Target, an ArnR1-like winged helix-turn-helix domain-containing protein from a Thermoproteota archaeon: MRRKYRSQASIILDVLEAMNRDVRITEIMTKANLPYDRLKEILNHLLEKKLVEARKLGDSPLYSITLEGMKVRNELRKLRRLFDELGLTL

Starting binder, a nanobody: QVQLQESGGGLVQAGGSLRLSCAASGSTFSDLSFGWYRQAPGKQRELVAVIIGELTIYADSVKGRFTISRDNAKNTVYLQMDSLRPEDTAVYYCNAWYSSGYDEQYWGQGTQVTVSS

Modelled complex:
Amino acid sequence: MRRKYRSQASIILDVLEAMNRDVRITEIMTKANLPYDRLKEILNHLLEKKLVEARKLGDSPLYSITLEGMKVRNELRKLRRLFDELGLTL
Amino acid sequence: QVQLQESGGGLVQAGGSLRLSCAASGSTFSDLSFGWYRQAPGKQRELVAVIIGELTIYADSVKGRFTISRDNAKNTVYLQMDSLRPEDTAVYYCNAWYSSGYDEQYWGQGTQVTVSS
Repeated sequence: MRRKYRSQASIILDVLEAMNRDVRITEIMTKANLPYDRLKEILNHLLEKKLVEARKLGDSPLYSITLEGMKVRNELRKLRRLFDELGLTL
Repeated sequence: QVQLQESGGGLVQAGGSLRLSCAASGSTFSDLSFGWYRQAPGKQRELVAVIIGELTIYADSVKGRFTISRDNAKNTVYLQMDSLRPEDTAVYYCNAWYSSGYDEQYWGQGTQVTVSS
């Protein structure tokens, strides 16, 4: 397939949808259905853009969506709705 | 209402580069997010790139070759297309939507990009 099962936009939205407060990477992996290396790459990008933040508790980081991340999540939800109405997959 | 005008398309050899422009008017530019789409003959329109604030997102087929950017002073969004391939041949469309509030989407008329081998 010239295209993966999910677009990059769809994957980012699924990751942000898995976020709430103080979520472990394994929970995000399960909810967004992503392998570790791919999710880590995405999380690093989201951290750089300050859409997600991390704090350490013990040996593992906990991830939380930021206010700016919530705004981006809302915009990606709008885009997914548009694609759904047009019969396209984001 | 928001009006979008694309420009910068044309004929280019494979391996070459083009920069598309999308000028926006009829709204405050900073209130908008933008995307580039393309449609080849006989195919569905597909997402190429999106810019939401500082976040940029690309289709896998163009990642590493195309760059979306915005210039708020010129009310213009760009698509820099490098290492062009014949399969990039399509009509390219700019679209915009408000960052908050309404779900309305706005579209330009499109600009043709033709990549010869």

The site is mostly helical. The binder's CDR2 rests on target Q8, A9, I12, L51, E75 and L76, its CDR3 meets E75, K78, R81 and L82, and its framework covers F83 and L88. Numbering runs sequentially along each chain, and substitutions are always in the binder. All structures and binding effects here are computed rather than measured.

## Variant 1

Problem: Binder S100 in CDR3 grazes target K78. What does S100G do?

Solution: It is predicted to be damaging. The G100 backbone hydrogen-bonds to target E75, but binder S33 loses its bond to that residue, possibly a poor exchange.

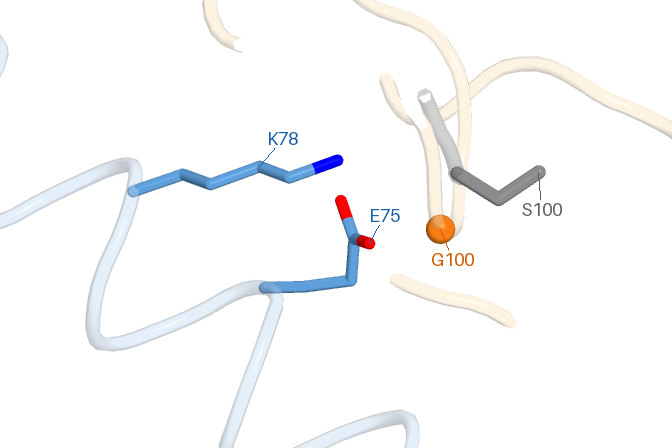
S100G, with the old side chain gray, the new residue orange, and target E75 and K78 blue. Dashes in these pictures mark polar contacts in a single prediction; the text follows the consensus of the predictions, so the two can differ.

## Variant 2

Problem: Binder I57 in CDR2 nestles against target Q8, A9 and I12. How does I57T fare?

Solution: The substitution is predicted to be severely damaging, and no reliable pose emerges. Smaller, polar threonine probably covers this largely nonpolar patch poorly.

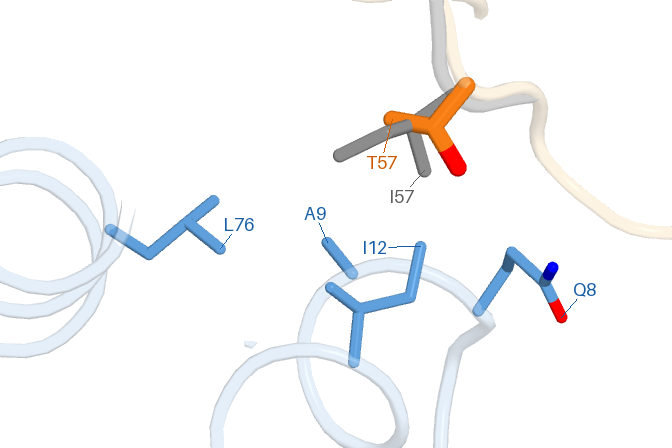
I57T overlaid on the earlier pose, with target Q8, A9, I12 and L76.

## Variant 3

Problem: Binder S33 in CDR1 hydrogen-bonds to target E75, and the Y98 backbone in CDR3 to target K78. What follows from S33K with Y98I?

Solution: The pair is predicted to be highly damaging. The binder's placement becomes uncertain, perhaps because lysine is too long here despite its complementary charge.

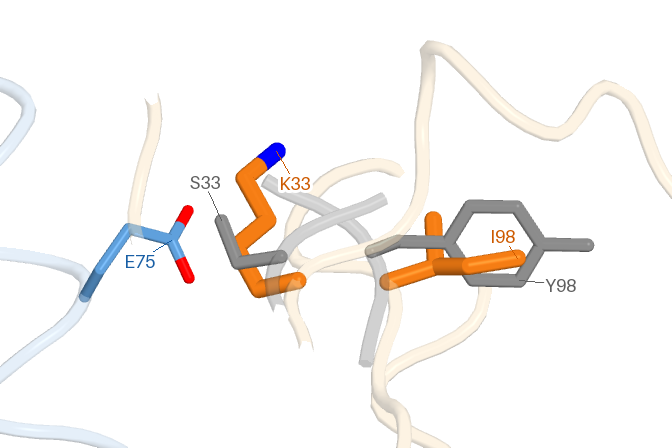
S33K and Y98I, with target E75.

## Variant 4

Problem: Binder L55 touches target L51, I57 covers the patch around target I12, and D103 forms a salt bridge with target R81. What about L55Y, I57Q and D103G?

Solution: Together they are predicted to be severely damaging, leaving no dependable pose. A more polar CDR2 and the missing charge could both contribute.

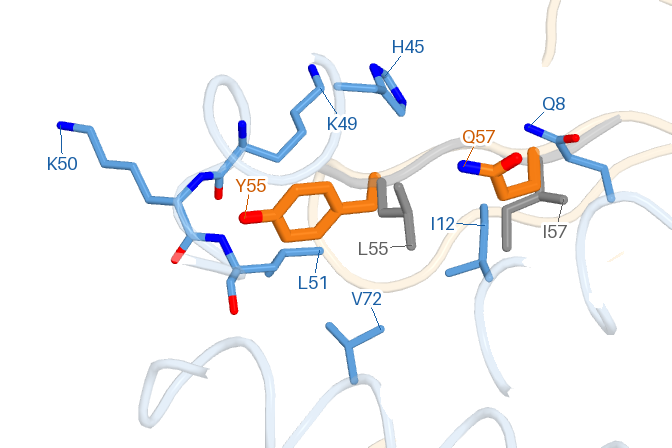
I57Q and L55Y overlaid on the earlier pose, with target residues including Q8, I12 and L51.

## Variant 5

Problem: Binder S99 skims target E75 and K78, while D103 pairs with target R81. How do S99Y and D103N fare?

Solution: This variant is predicted to be very damaging and cannot be placed reliably. Added bulk or lost charge may be responsible.

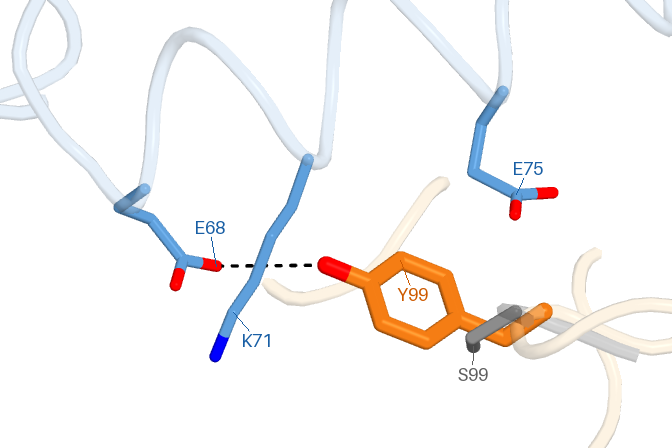
S99Y, with target E68, K71 and E75.

## Variant 6

Problem: Binder L55 leans on target L51, and S99 brushes target E75 and K78. What do L55I and S99T do?

Solution: Though conservative, they are predicted to be severely damaging, with no clear pose. Both add branching beside the backbone, which may distort the loops.

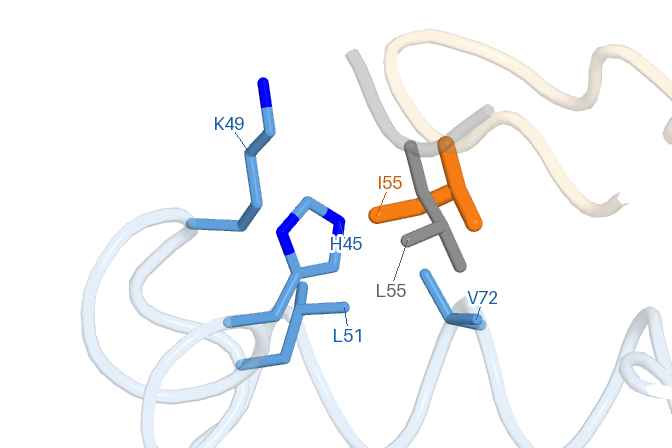
L55I, with target H45, K49, L51 and V72.

## Variant 7

Problem: Binder L55 and I57 cover the surface around target L51 and I12, and the Y98 backbone bonds to target K78. What about L55H, I57N and Y98W?

Solution: The set is predicted to be highly damaging. No trustworthy pose results, plausibly because polar side chains again face nonpolar surface.

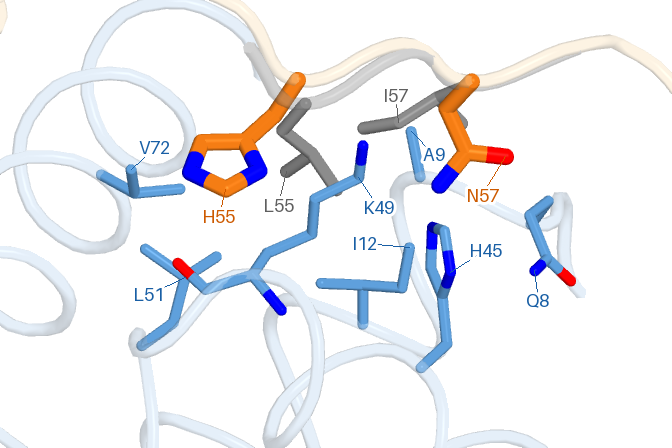
I57N and L55H overlaid on the earlier pose, with target residues including A9, I12 and L51.

## Variant 8

Problem: Binder Y102 in CDR3 hydrogen-bonds through its backbone to target K78. What does Y102T do?

Solution: It is predicted to be advantageous and replaces the starting design as the current lead. T102 keeps the same bond, so the contacts do not explain the gain.

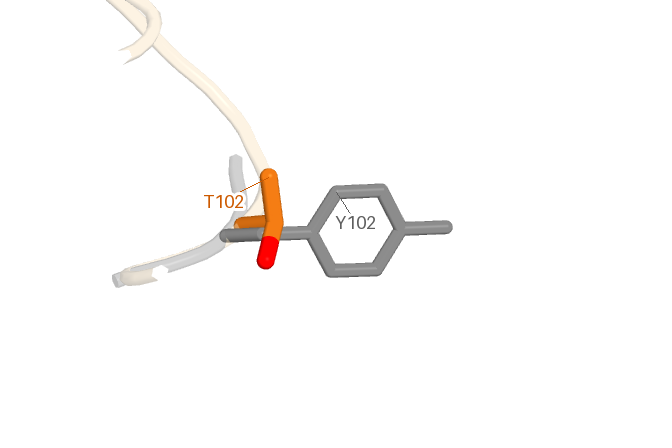
Y102T, with no target residue near enough to show.

## Variant 9

Problem: In CDR2, binder E54 grazes target K49 and T56 has no lasting contact, while S100 in CDR3 brushes target K78. How do E54V, T56E and S100G fare?

Solution: Predicted to be advantageous, all three join the current lead. V54 packs against K49 and bonds to it through the backbone, while E56 has no steady partner. G100 bonds to target E75 in place of binder S33. Binder L55 gains contact with target I12, W97 packs against E75, and the G101 backbone bonds to K78. Since S100G alone is unfavorable, the benefit probably depends on the CDR2 changes.

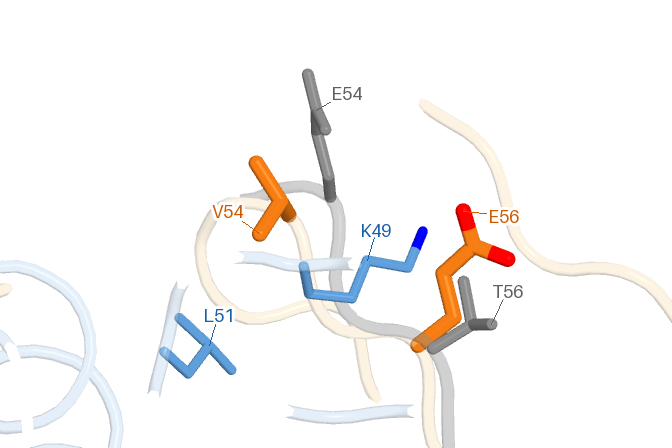
E54V and T56E, with target K49 and L51.

## Variant 10

Problem: Binder Y98 and G101 both offer backbone hydrogen bonds to target K78. What follows from Y98K with G101Y?

Solution: The result is predicted to be severely damaging. Despite gains elsewhere, those bonds vanish, along with binder T102's bond and D103's salt bridge. Lysine may repel K78, and tyrosine may disrupt a turn that glycine allows.

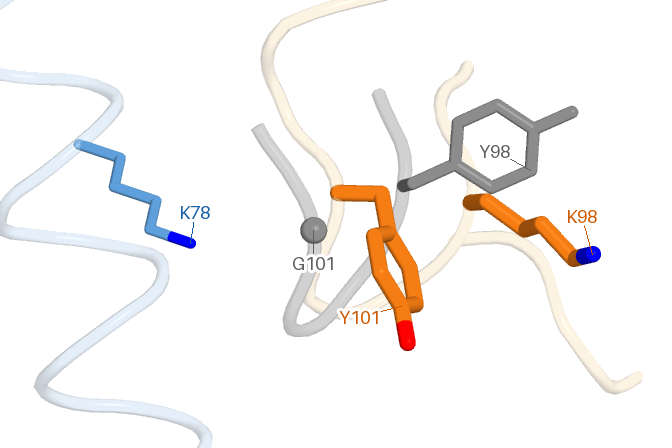
Y98K and G101Y, with target K78.

## Variant 11

Problem: Binder G53 in CDR2 has no steady contact, and the Y98 backbone bonds to target K78. What do G53S and Y98V do?

Solution: They are predicted to be advantageous and enter the current lead. S53 hydrogen-bonds to target E68, while V98 keeps the backbone bond. The new hydroxyl may help, though neither substitution is tested alone.

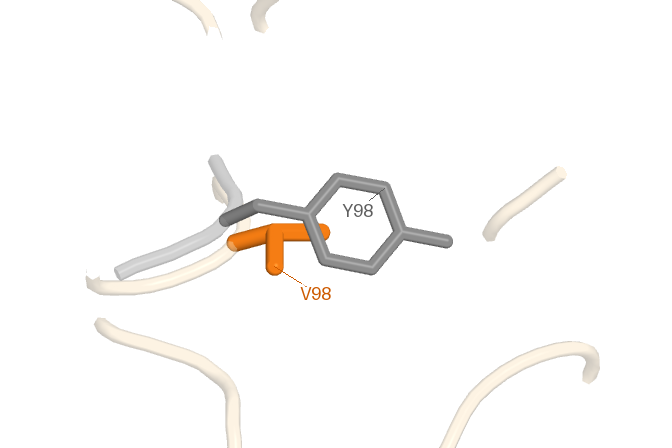
Y98V, with no target residue near enough to show.

## Variant 12

Problem: Binder L55 sits against target I12 and L51, and G101 bonds to target K78. What about L55Y with G101N?

Solution: This pair is predicted to be highly damaging. Y55 additionally reaches target H45, L46 and K49, but the pose shifts. Binder I57 leaves I12, and K78 trades its bonds to binder positions 98, 101 and 102 for a bond to G100. The larger ring may push the binder out of register.

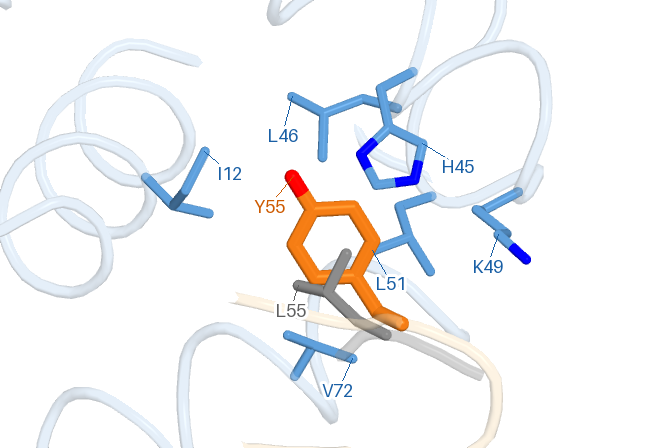
L55Y, with target I12, H45, L46, K49, L51 and V72.

## Variant 13

Problem: The backbones of binder V98 and G100 bond to target K78 and E75, respectively. How do V98D and G100S fare?

Solution: They are predicted to be very damaging. D98 keeps its bond, but S100 switches from E75 to K78, and binder G101 lets go of K78. The loop probably rearranges unfavorably.

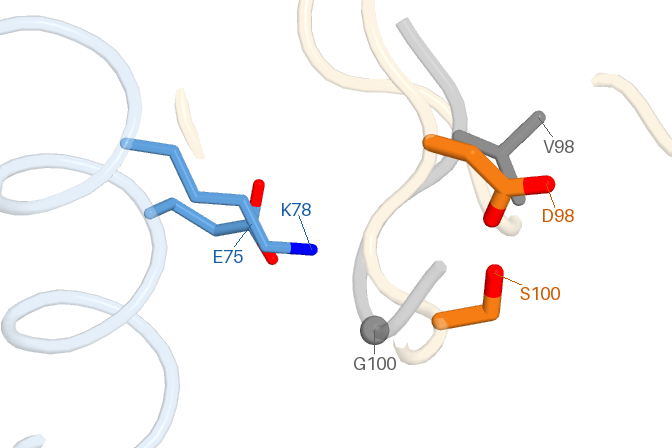
V98D and G100S, with target E75 and K78.

## Variant 14

Problem: Binder S53 bonds to target E68, V54 holds target K49, and the Y58 backbone bonds to target Q8. What do S53M, V54H and Y58H do?

Solution: They are predicted to be tolerated, with essentially no change, so the current lead stays. M53 exchanges E68 for packing on target K71 and V72, and H54 adds a bond to the K49 backbone. H58 only brushes Q8, and binder L55 leaves target I12. Gains and losses seem to cancel.

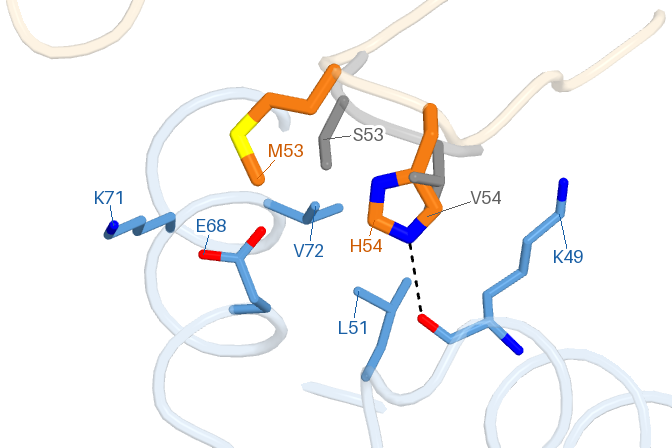
V54H and S53M, with target K49, L51, E68, K71 and V72.

## Variant 15

Problem: Binder I52 in CDR2 lies against target V72, E75 and L76, and D103 pairs with target R81. What about I52V with D103W?

Solution: The combination is predicted to be severely damaging. V52 falls short of L76, W103 rests on target K78 without a salt bridge, and binder T102 loses its bond. Reduced reach and lost charge are both plausible causes.

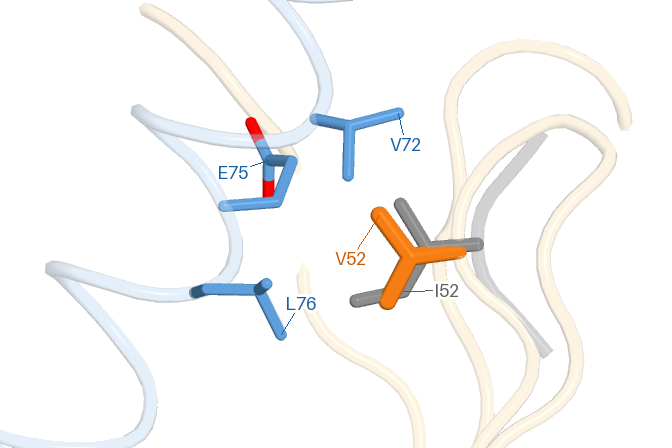
I52V, with target V72, E75 and L76.

## Variant 16

Problem: Binder S33 now only skims target E75, which bonds to the G100 backbone. What follows from S33K with G100D?

Solution: This is predicted to be highly damaging. Binder K33 and S99 engage E75, but D100 has no steady partner, and V98, G101 and T102 all release target K78. Either larger side chain could displace CDR3.

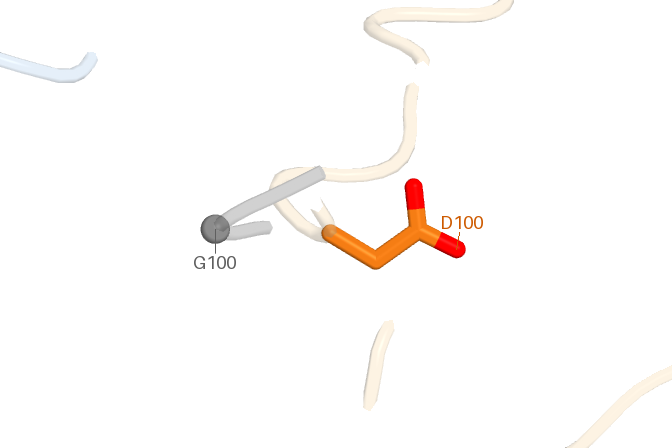
G100D, with the old binder overlaid on the new pose and no target residue near enough to show.

## Variant 17

Problem: Binder G101 bonds through its backbone to target K78. What does G101E do?

Solution: It is predicted to be damaging. E101 makes no lasting contact, and K78 bonds to binder G100 instead. Glycine's flexibility seems more useful here than an opposite charge.

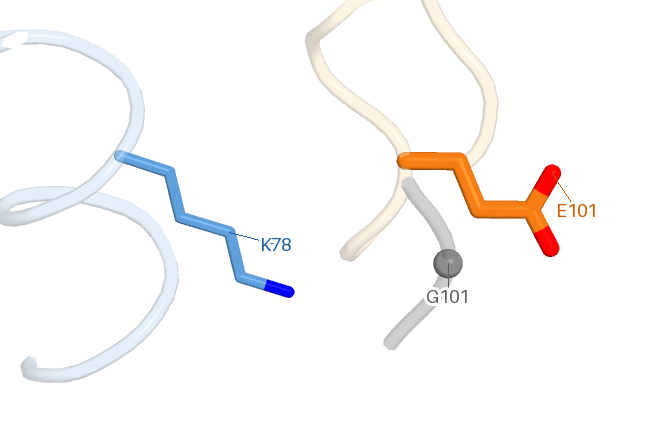
G101E, with target K78.

## Variant 18

Problem: Binder I52 contacts target V72, E75 and L76, and D103 bridges to target R81. How do I52L and D103S fare?

Solution: Together they are predicted to be severely damaging. L52 loses V72, and S103 merely grazes target L82. Altered shape, the missing salt bridge or both may account for it.

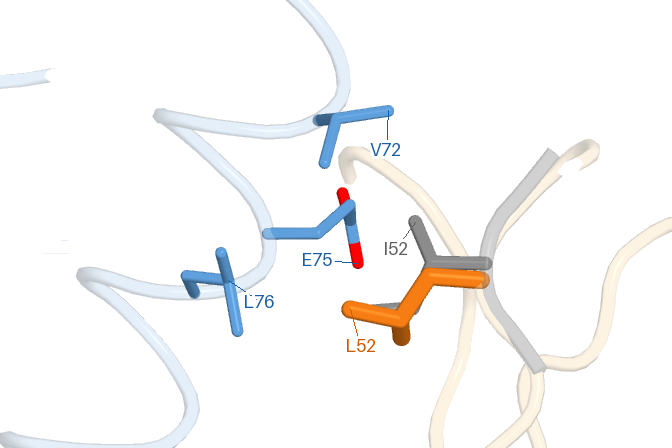
I52L, with target V72, E75 and L76.

## Variant 19

Problem: Binder V98 and T102 both make backbone bonds to target K78. What about V98I with T102K?

Solution: Predicted to be tolerated, this roughly neutral pair is not carried forward. I98 keeps its bond, while K102 only brushes K78. New packing by binder V50 and W97 on target L79 may compensate.

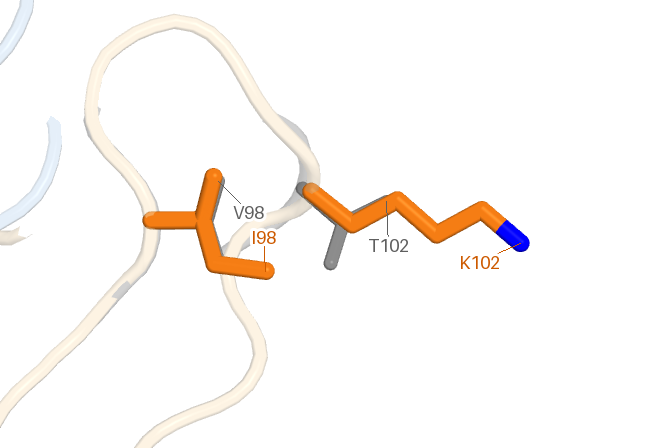
V98I and T102K, with no target residue near enough to show.

## What the target wants

The best design is variant 11, carrying G53S, E54V, T56E, Y98V, S100G and Y102T. This set is predicted to be strongly advantageous over the start, with a confidently modelled interface.

Final sequence: QVQLQESGGGLVQAGGSLRLSCAASGSTFSDLSFGWYRQAPGKQRELVAVIISVLEIYADSVKGRFTISRDNAKNTVYLQMDSLRPEDTAVYYCNAWVSGGTDEQYWGQGTQVTVSS

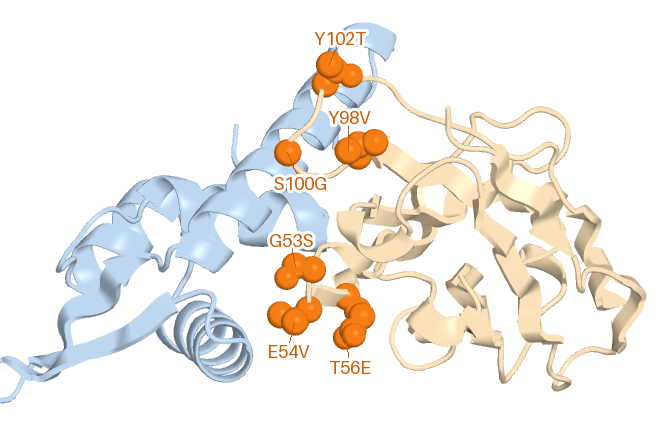
The final complex, with the target pale blue, the binder pale orange and the changed side chains as orange spheres.

The predictions favor a nonpolar CDR2 core, with I52 on target V72 and L76, L55 on target I12 and L51, and I57 on target Q8, A9 and I12. Only I57 is tested alone. The rim appears more adaptable: in the final model, binder S53 bonds to target E68, V54 rests on target K49, and E56 forms a salt bridge with K49. Binder Y37 and L47 on target F83, W97 on E75 and Q105 on L82 also support the interface but are never varied.

In CDR3, the predictions favor a backbone that can hydrogen-bond to target E75 and K78. That means glycine at 101 and, in the final context, glycine at 100, valine or isoleucine at 98, and threonine rather than tyrosine at 102. They also favor acidic D103 opposite target R81, although its replacements always accompany other substitutions.

They disfavor polar residues at binder position 57 and side chains at 101. On the weaker evidence of combined substitutions, they also disfavor reshaping 52, 55 or 99, placing lysine at 33, adding charge at 98 or 100, and removing it at 103.